An arginine on a strand near the N terminus marked this site on the target, a HicB family antitoxin of a type II toxin-antitoxin system from Hyphomicrobiales. Around it lay a histidine, several methionines, acidic loop residues and a helix bearing another arginine. The binder was an antibody Fv. All structures and outcomes described here were computed, and none was tested by experiment.

Target sequence: MMTRMHCDGHDAIIEFDERANVFHGETIDLRDVITFQASSASDLRQAFAESLEDYFAFCAKLAESAD

Starting design: VH: EVQLVESGGSVVQPGRALRLSCAASGITLRSYEMYWVRQAPGKGLEWLGVILSYGDETYYADSVKGRFTISRDNSKNTLYLQMNSLRIEDTAVYYCAKGGDDDDGPGDTLAVWGQGTTVTVSS VL: QSVLTQPRSVSGSPGQSVTISCTGTSSDDIFIDFVSWYQQHPGKAPKFMIYDASHRPSGVPDRFSGSKSGNTASLIISGLQAEDEADYYCSSYGLDAGPVFGGGTQLTVL

Co-folded model of the target and the binder:
Amino acid sequence: MMTRMHCDGHDAIIEFDERANVFHGETIDLRDVITFQASSASDLRQAFAESLEDYFAFCAKLAESAD
Amino acid sequence: EVQLVESGGSVVQPGRALRLSCAASGITLRSYEMYWVRQAPGKGLEWLGVILSYGDETYYADSVKGRFTISRDNSKNTLYLQMNSLRIEDTAVYYCAKGGDDDDGPGDTLAVWGQGTTVTVSS
Amino acid sequence: QSVLTQPRSVSGSPGQSVTISCTGTSSDDIFIDFVSWYQQHPGKAPKFMIYDASHRPSGVPDRFSGSKSGNTASLIISGLQAEDEADYYCSSYGLDAGPVFGGGTQLTVL
């Protein structure tokens, strides 16, 4: 089963862990693999957005440190 | 205002090919995920495929995989559906749809639809 | 056959509430949390009404609402109006990389 979620120009595949009753997401279009999880669709979309925000903030800090 | 207008539907014989167009206005088509969905007469909706906003990667329903190809021409702001080896069961109204943005829903939903173009496959 | 099951038809009178159900075959096959709802008037394109089971996109009247319980999503239309007479489709992701649609429900306003 392949559920796809989109956030801010990026896509992830979503899986459901029945034992933990939790959704897991993994990005498919970035060089680094970003993972996130939550117990509802709404929370999962928020987790995706926050994970992308953190990732790009980290990338920006690395670029700043390299100058 | 976002508008999607499909064209290219016609009556064709089985085994022939057709290309449908979906002209977009009010948006830059490249920025959104774009979908094709069809509806056979008196039947429900059937998703056919998607072209992603990132990298133009495409995915297809099993019923059309290998026969149908989605592409877009960003300079013309137009989405295409190339349909090869058409069958009688491909007779339907064909819709294009835009993935959502923050205002009209998530990008993985079918937020805005065109009016449809009719394809009839008949001998 | 669709993995999302909807009643073939429902009816209601103006001012009443109606509920249209959308049931997955099992929780393993369909994510009810991600159900979208679409309204289609005869001869017209579908219109996006609900996403993520219960959220309304901008511009959809709040008399349209959605909920979920177990493996069933519901579209609820309160204050029923004549123009609500249409076909309604639920949608969620299945085995493919894109959405699957329920078979549709014809709503008649009497």

Binder residues carry the prefix H: or L: for the heavy or light chain, and target residues carry none. Numbering is sequential along each chain. Each mutant was built from and compared with the template, the best design up to that point.

The first mutant changed L:aspartate 33 to arginine in CDR-L1, where the aspartate had rested against Phe23. It was a far poorer predicted binder. No reliable complex emerged, so the cause was uncertain, but a long, positive side chain may have fitted badly on a face of the target that already carried Arg45.

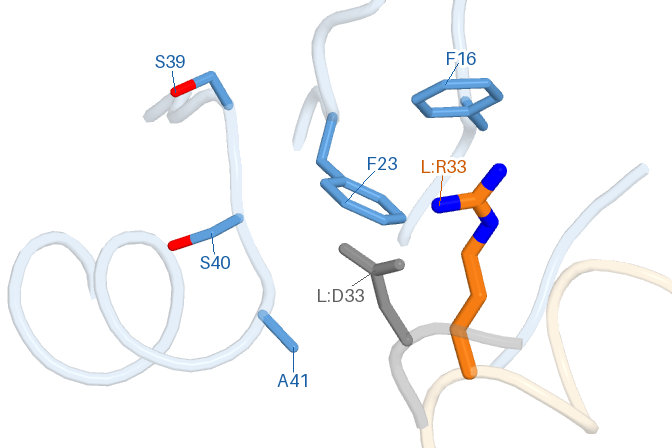
L:aspartate 33 to arginine near Phe16, Phe23 and Ala41, with the old side chain in gray, the new one in orange and target residues in blue. Dashes in these pictures mark polar contacts in a single prediction; some don't hold up in repeat predictions, and the text doesn't count them.

In the same loop, L:aspartate 28 to proline removed a negative charge lying close to that of Glu18. The mutant underperformed in silico. The proline only grazed Glu18, while L:His55 gained a hydrogen bond to Ser42. Any relief from repulsion was perhaps outweighed by the constraint that proline places on a loop backbone.

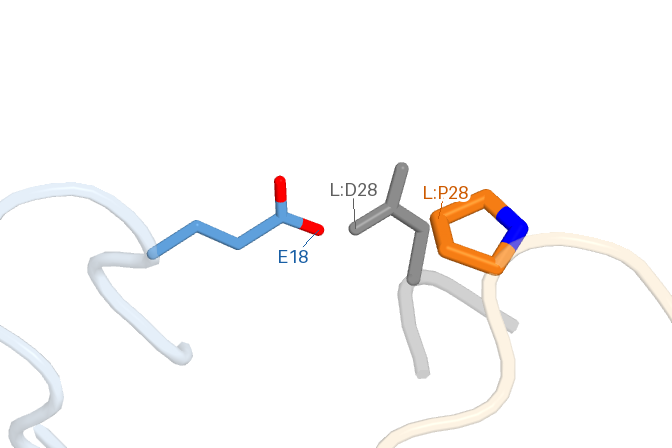
L:aspartate 28 to proline, shown with Glu18.

In CDR-L3, L:tyrosine 93 to glycine removed a ring that had packed against Thr3. The mutation was predicted to be beneficial, and this mutant became the template. Glycine itself hardly reached Thr3, but H:Asp108 now packed against Arg4 and L:Phe34 against Ile14. Removing the bulky ring probably let neighboring residues settle closer to the target's strands.

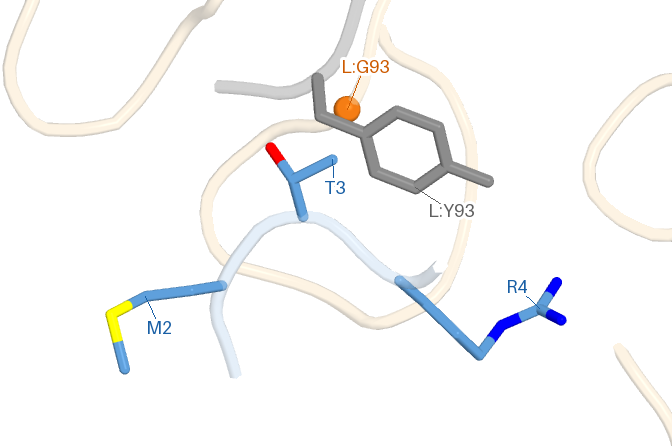
L:tyrosine 93 to glycine, shown with Met2, Thr3 and Arg4.

The next mutant combined H:leucine 52 to lysine, H:serine 53 to isoleucine and L:aspartate 96 to glutamate. The leucine had packed against Arg4 and Asp11, the serine had brushed His6 and Gly9, and the aspartate had brushed Met1 and Met2. The result was a poorer predicted binder. H:Lys52 formed a salt bridge with Asp11, but Arg4 lost its salt bridge to H:Glu33 and its hydrogen bond to H:Tyr35. The other new side chains made only glancing contact. A positive charge introduced beside Arg4 plausibly disturbed that network, although the lysine was not tested alone.

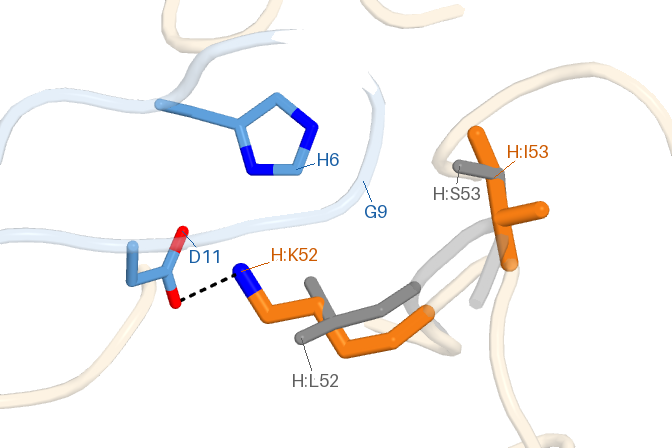
H:leucine 52 to lysine and H:serine 53 to isoleucine near His6, Gly9 and Asp11, with the old binder laid onto the new pose.

Another combination joined H:leucine 52 to phenylalanine, H:tyrosine 54 to tryptophan and L:phenylalanine 34 to methionine. The leucine had touched Arg4 and Asp11, the tyrosine Asp29, and the phenylalanine Met5, Ile14, Phe23 and Ala41. The set was predicted to be neutral, and the template stayed. H:Phe52 kept the leucine's partners, while H:Trp54 added a hydrogen bond to Asp11 and packing against Ile28. L:Met34 reached only Thr3 and Met5, and L:Phe31 lost Glu15 and Phe16. Heavy-chain gains may have offset light-chain losses.

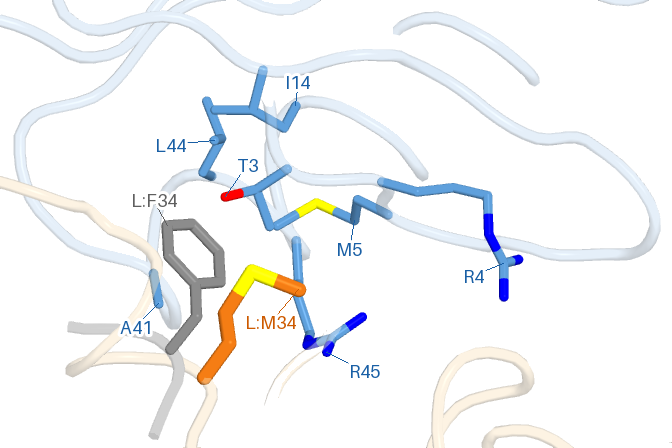
L:phenylalanine 34 to methionine, shown with Thr3, Met5, Ile14 and Ala41.

H:proline 106 to histidine was tried with L:serine 27 to aspartate and L:alanine 97 to glycine. The proline had leaned on Arg45 and the alanine on Met1, whereas the serine had no consistent partner. This mutant underperformed badly in silico and gave no trustworthy structure. Losing both a proline and an alanine might have loosened CDR-H3 and CDR-L3, but the individual effects could not be separated.

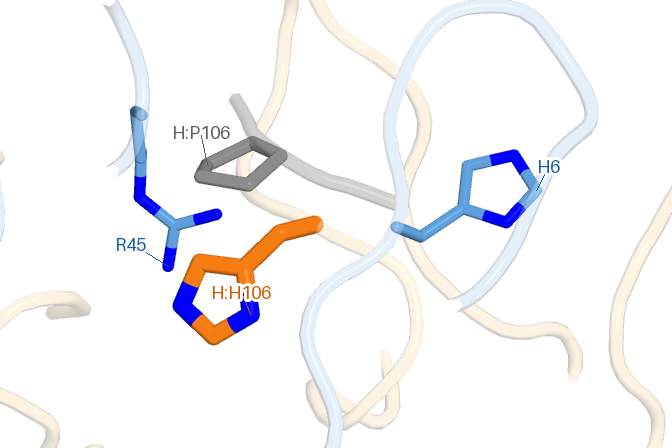
H:proline 106 to histidine, shown with His6 and Arg45.

L:glycine 94 to serine added a small side chain where CDR-L3 skimmed Met1, Met2 and Thr3. The change was predicted to be strongly deleterious. The serine packed against Met1, and H:Tyr54 gained contact with Gly9, neither of which explained the loss. In this template, the loop may have depended on a backbone shape that glycine adopts more easily.

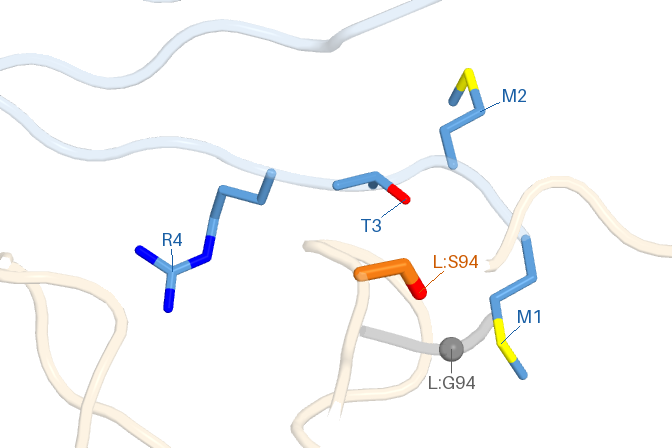
L:glycine 94 to serine near Met1, Met2, Thr3 and Arg4, with the old binder laid onto the new pose.

H:serine 53 to isoleucine returned, now with H:tyrosine 54 to methionine and L:histidine 55 to asparagine. The serine had lightly touched His6 and Gly9, the tyrosine had packed against Asp29, and the histidine had grazed Ser42. The mutant outperformed the template in silico and replaced it, carrying all three mutations forward. H:Ile53 packed against Gly9, H:Met54 reached both His10 and Asp29, and L:Asn55 made no lasting contact. A branched side chain and a flexible nonpolar one may have followed the target's loops more closely. No single mutation could take the credit, and the isoleucine had already appeared in a poorer mutant.

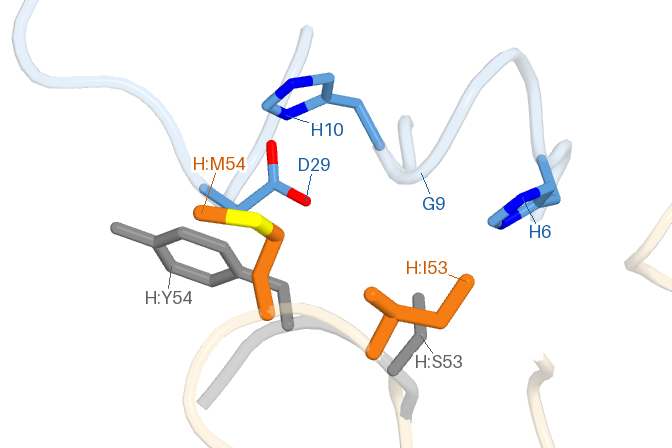
H:tyrosine 54 to methionine and H:serine 53 to isoleucine, shown with His6, Gly9, His10 and Asp29.

The following mutant carried H:glycine 107 to valine, L:phenylalanine 34 to leucine and L:glycine 94 to aspartate. In the new template, H:Gly107 skirted Arg4 and His6, L:Phe34 covered Thr3, Met5, Ile14, Phe23 and Ala41, and L:Gly94 shared a backbone hydrogen bond with Met2. Predicted binding was much poorer, and no dependable pose was found. Crowding at the former glycines or reduced coverage of the nonpolar patch could have been responsible.

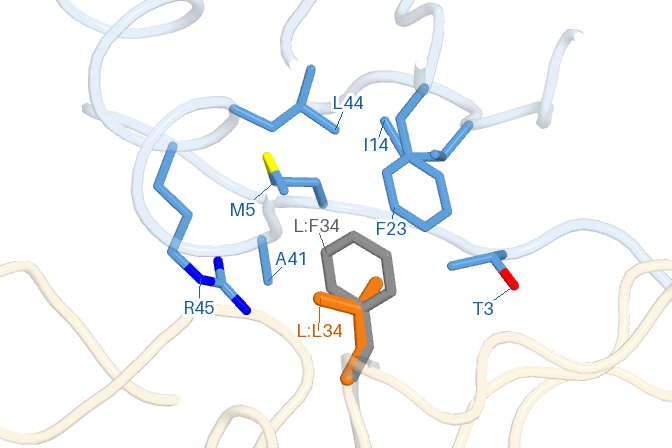
L:phenylalanine 34 to leucine near Met5, Ile14, Phe23 and Ala41, with the mutant laid onto the template's pose.

In CDR-H1, H:tyrosine 35 to isoleucine replaced a residue that had hydrogen-bonded to Arg4. The mutation was predicted to be deleterious. Isoleucine made no stable contact with the target. Being shorter and lacking a hydroxyl, it presumably left the arginine's guanidinium group short of a partner.

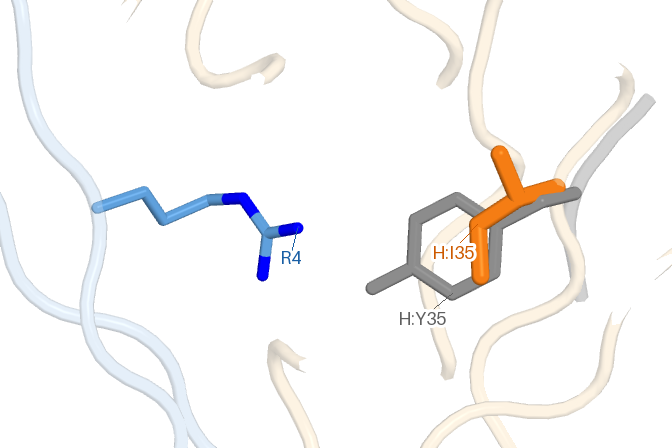
H:tyrosine 35 to isoleucine, shown with Arg4.

H:glutamate 33 to tryptophan was combined with H:valine 50 to glutamine and H:aspartate 108 to glutamine. The glutamate had formed a salt bridge with Arg4 and had hydrogen-bonded to and packed against His6, while the valine had just reached Arg4. The aspartate had lain along Arg4, Met5 and His6, bonding to the His6 backbone and pairing with Arg45. The mutant was a far poorer predicted binder, with no credible complex. Removing the acidic partners of both arginines was a likely cause, though the bulk of tryptophan may have contributed.

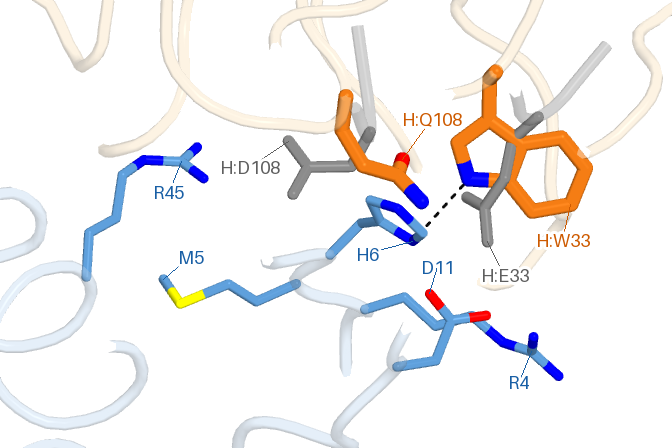
H:aspartate 108 to glutamine and H:glutamate 33 to tryptophan, shown with Arg4, Met5, His6, Asp11 and Arg45.

Next came H:glycine 107 to arginine, L:phenylalanine 34 to glycine and L:glycine 94 to lysine. These sites had respectively bordered Arg4 and His6, covered the patch around Met5, and bonded to the Met2 backbone. The combination was predicted to be severely deleterious, and the binder could not be placed with confidence. Long positive side chains near Arg4 and the loss of the aromatic ring were both plausible liabilities.

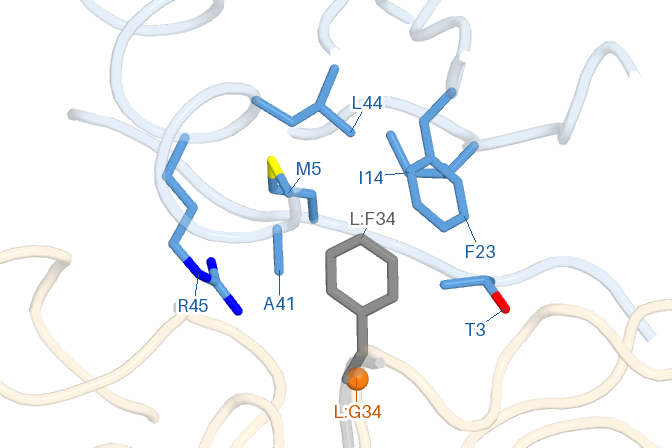
L:phenylalanine 34 to glycine near Met5, Ile14, Phe23 and Ala41, with the mutant laid onto the template's pose.

H:glutamate 33 to aspartate shortened the partner of Arg4 and His6 by one methylene group while keeping its charge. The mutant underperformed by a wide margin in silico. Aspartate retained the salt bridge, the hydrogen bond and the proximity to the negative Asp11, but no longer packed against His6. This suggested that charge alone was insufficient, and that glutamate's reach let it engage both residues comfortably.

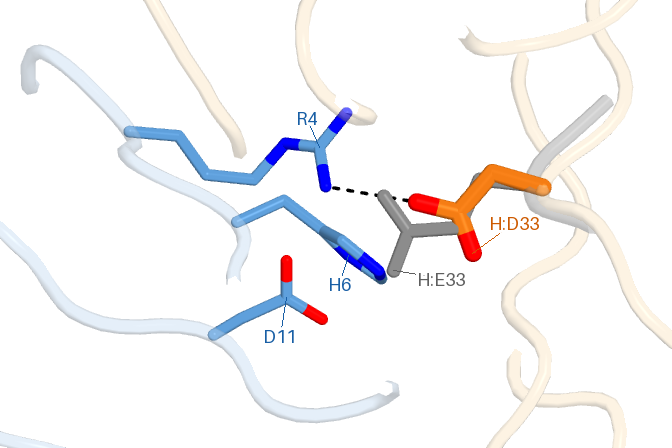
H:glutamate 33 to aspartate, shown with Arg4, His6 and Asp11.

H:glutamate 33 to glutamine kept the length at this position and removed the charge that had paired with Arg4. It came with H:methionine 54 to tyrosine and L:aspartate 96 to glutamate, at sites that had packed against His10 and Asp29, and against Met2, respectively. This was a much poorer predicted binder. Glutamine preserved the His6 contacts and ended the repulsion with Asp11, but lost the salt bridge. H:Tyr54 kept the methionine's partners, and L:Glu96 scarcely met Met2. Together with the aspartate mutant, this hinted that H:Glu33 supplied both length and charge, although the accompanying mutations clouded the comparison.

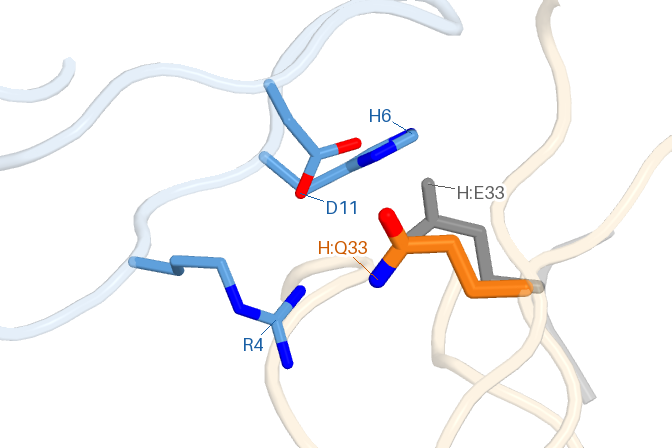
H:glutamate 33 to glutamine, shown with Arg4, His6 and Asp11.

A further mutant brought together H:isoleucine 53 to aspartate, H:glycine 107 to glutamine and L:phenylalanine 34 to leucine. The isoleucine had rested on Gly9, the glycine had edged Arg4 and His6, and the phenylalanine had spanned the patch around Met5. The set was predicted to be strongly deleterious. H:Asp53 hydrogen-bonded to His6 and the Gly9 backbone, and H:Gln107 to Asp8. However, L:Leu34 kept only Met5 and Ala41, H:Met54 left His10 and Asp29 for Gly9, and H:Leu52 lost Asp11. The new hydrogen bonds apparently did not repay the lost packing.

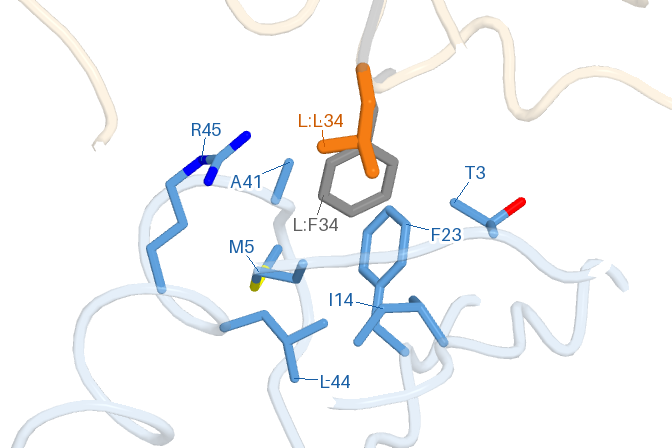
L:phenylalanine 34 to leucine, shown with Thr3, Met5, Ile14, Phe23 and Ala41.

L:aspartate 29 to asparagine was tested with L:phenylalanine 31 to tyrosine and L:glycine 94 to serine. The aspartate had touched Met1 and made a backbone hydrogen bond to Thr3, the phenylalanine had packed against Thr3, Glu15, Phe16 and Phe23, and the glycine had bonded to Met2. The net effect was predicted to be neutral, so the template was retained. L:Asn29 kept only the Thr3 bond, and L:Ser94 lost the Met2 bond. L:Tyr31 preserved the ring's packing and added a hydrogen bond to the Phe16 backbone. Serine had been costly alone in an earlier template, so the new background or the accompanying mutations may have compensated.

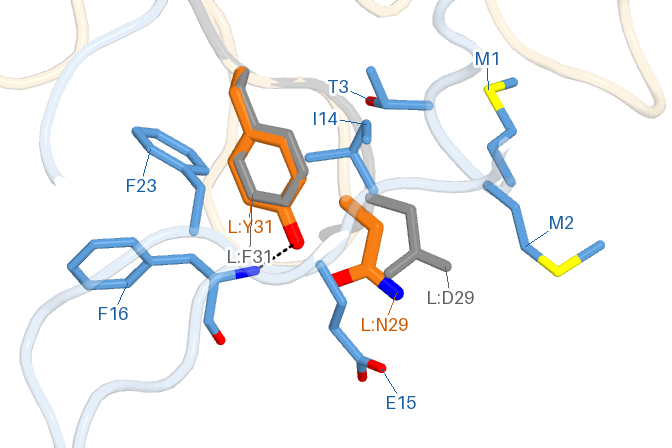
L:phenylalanine 31 to tyrosine and L:aspartate 29 to asparagine, shown with Met1, Thr3, Glu15, Phe16 and Phe23.

The best design therefore carried L:tyrosine 93 to glycine, H:serine 53 to isoleucine, H:tyrosine 54 to methionine and L:histidine 55 to asparagine. It far outperformed the starting design in silico, although confidence in its modelled interface was only moderate.

Final design: VH: EVQLVESGGSVVQPGRALRLSCAASGITLRSYEMYWVRQAPGKGLEWLGVILIMGDETYYADSVKGRFTISRDNSKNTLYLQMNSLRIEDTAVYYCAKGGDDDDGPGDTLAVWGQGTTVTVSS VL: QSVLTQPRSVSGSPGQSVTISCTGTSSDDIFIDFVSWYQQHPGKAPKFMIYDASNRPSGVPDRFSGSKSGNTASLIISGLQAEDEADYYCSSGGLDAGPVFGGGTQLTVL

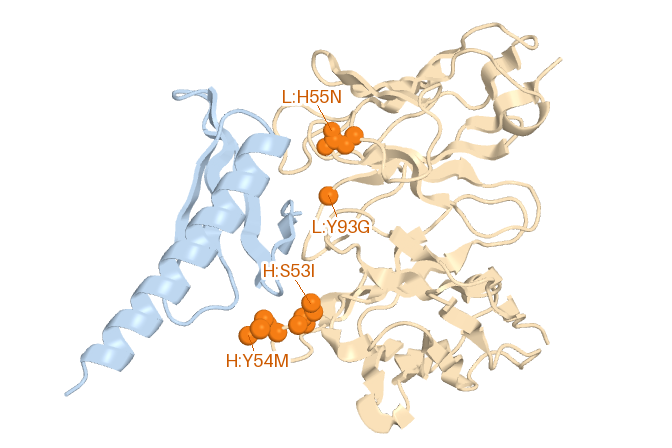
The final complex, with the target in pale blue, the binder in pale orange and side chains that differ from the start as orange spheres.

Overall, the predictions favored a binder that met Arg4 and His6 with a full-length glutamate at H:33, supported by a hydrogen-bonding tyrosine at H:35 and a nonpolar residue at H:52. Arg45 was paired with H:Asp108 and L:Asp52, though neither was tested alone. The patch around Met5, Ile14 and Phe23 appeared to suit aromatic rings at L:31 and L:34. The target's N terminus favored a compact CDR-L3, with glycine at L:93 and most safely at L:94, able to pair backbone to backbone with Met2. Nonpolar side chains at H:53 and H:54 suited Gly9, His10 and Asp29. The predictions disfavored shortening H:Glu33, arginine at L:33 and proline at L:28. On the weaker evidence of combined mutations, they also argued against neutralizing the arginines' acidic partners, placing positive charge near Arg4, enlarging H:Gly107, and trading broad packing for scattered hydrogen bonds.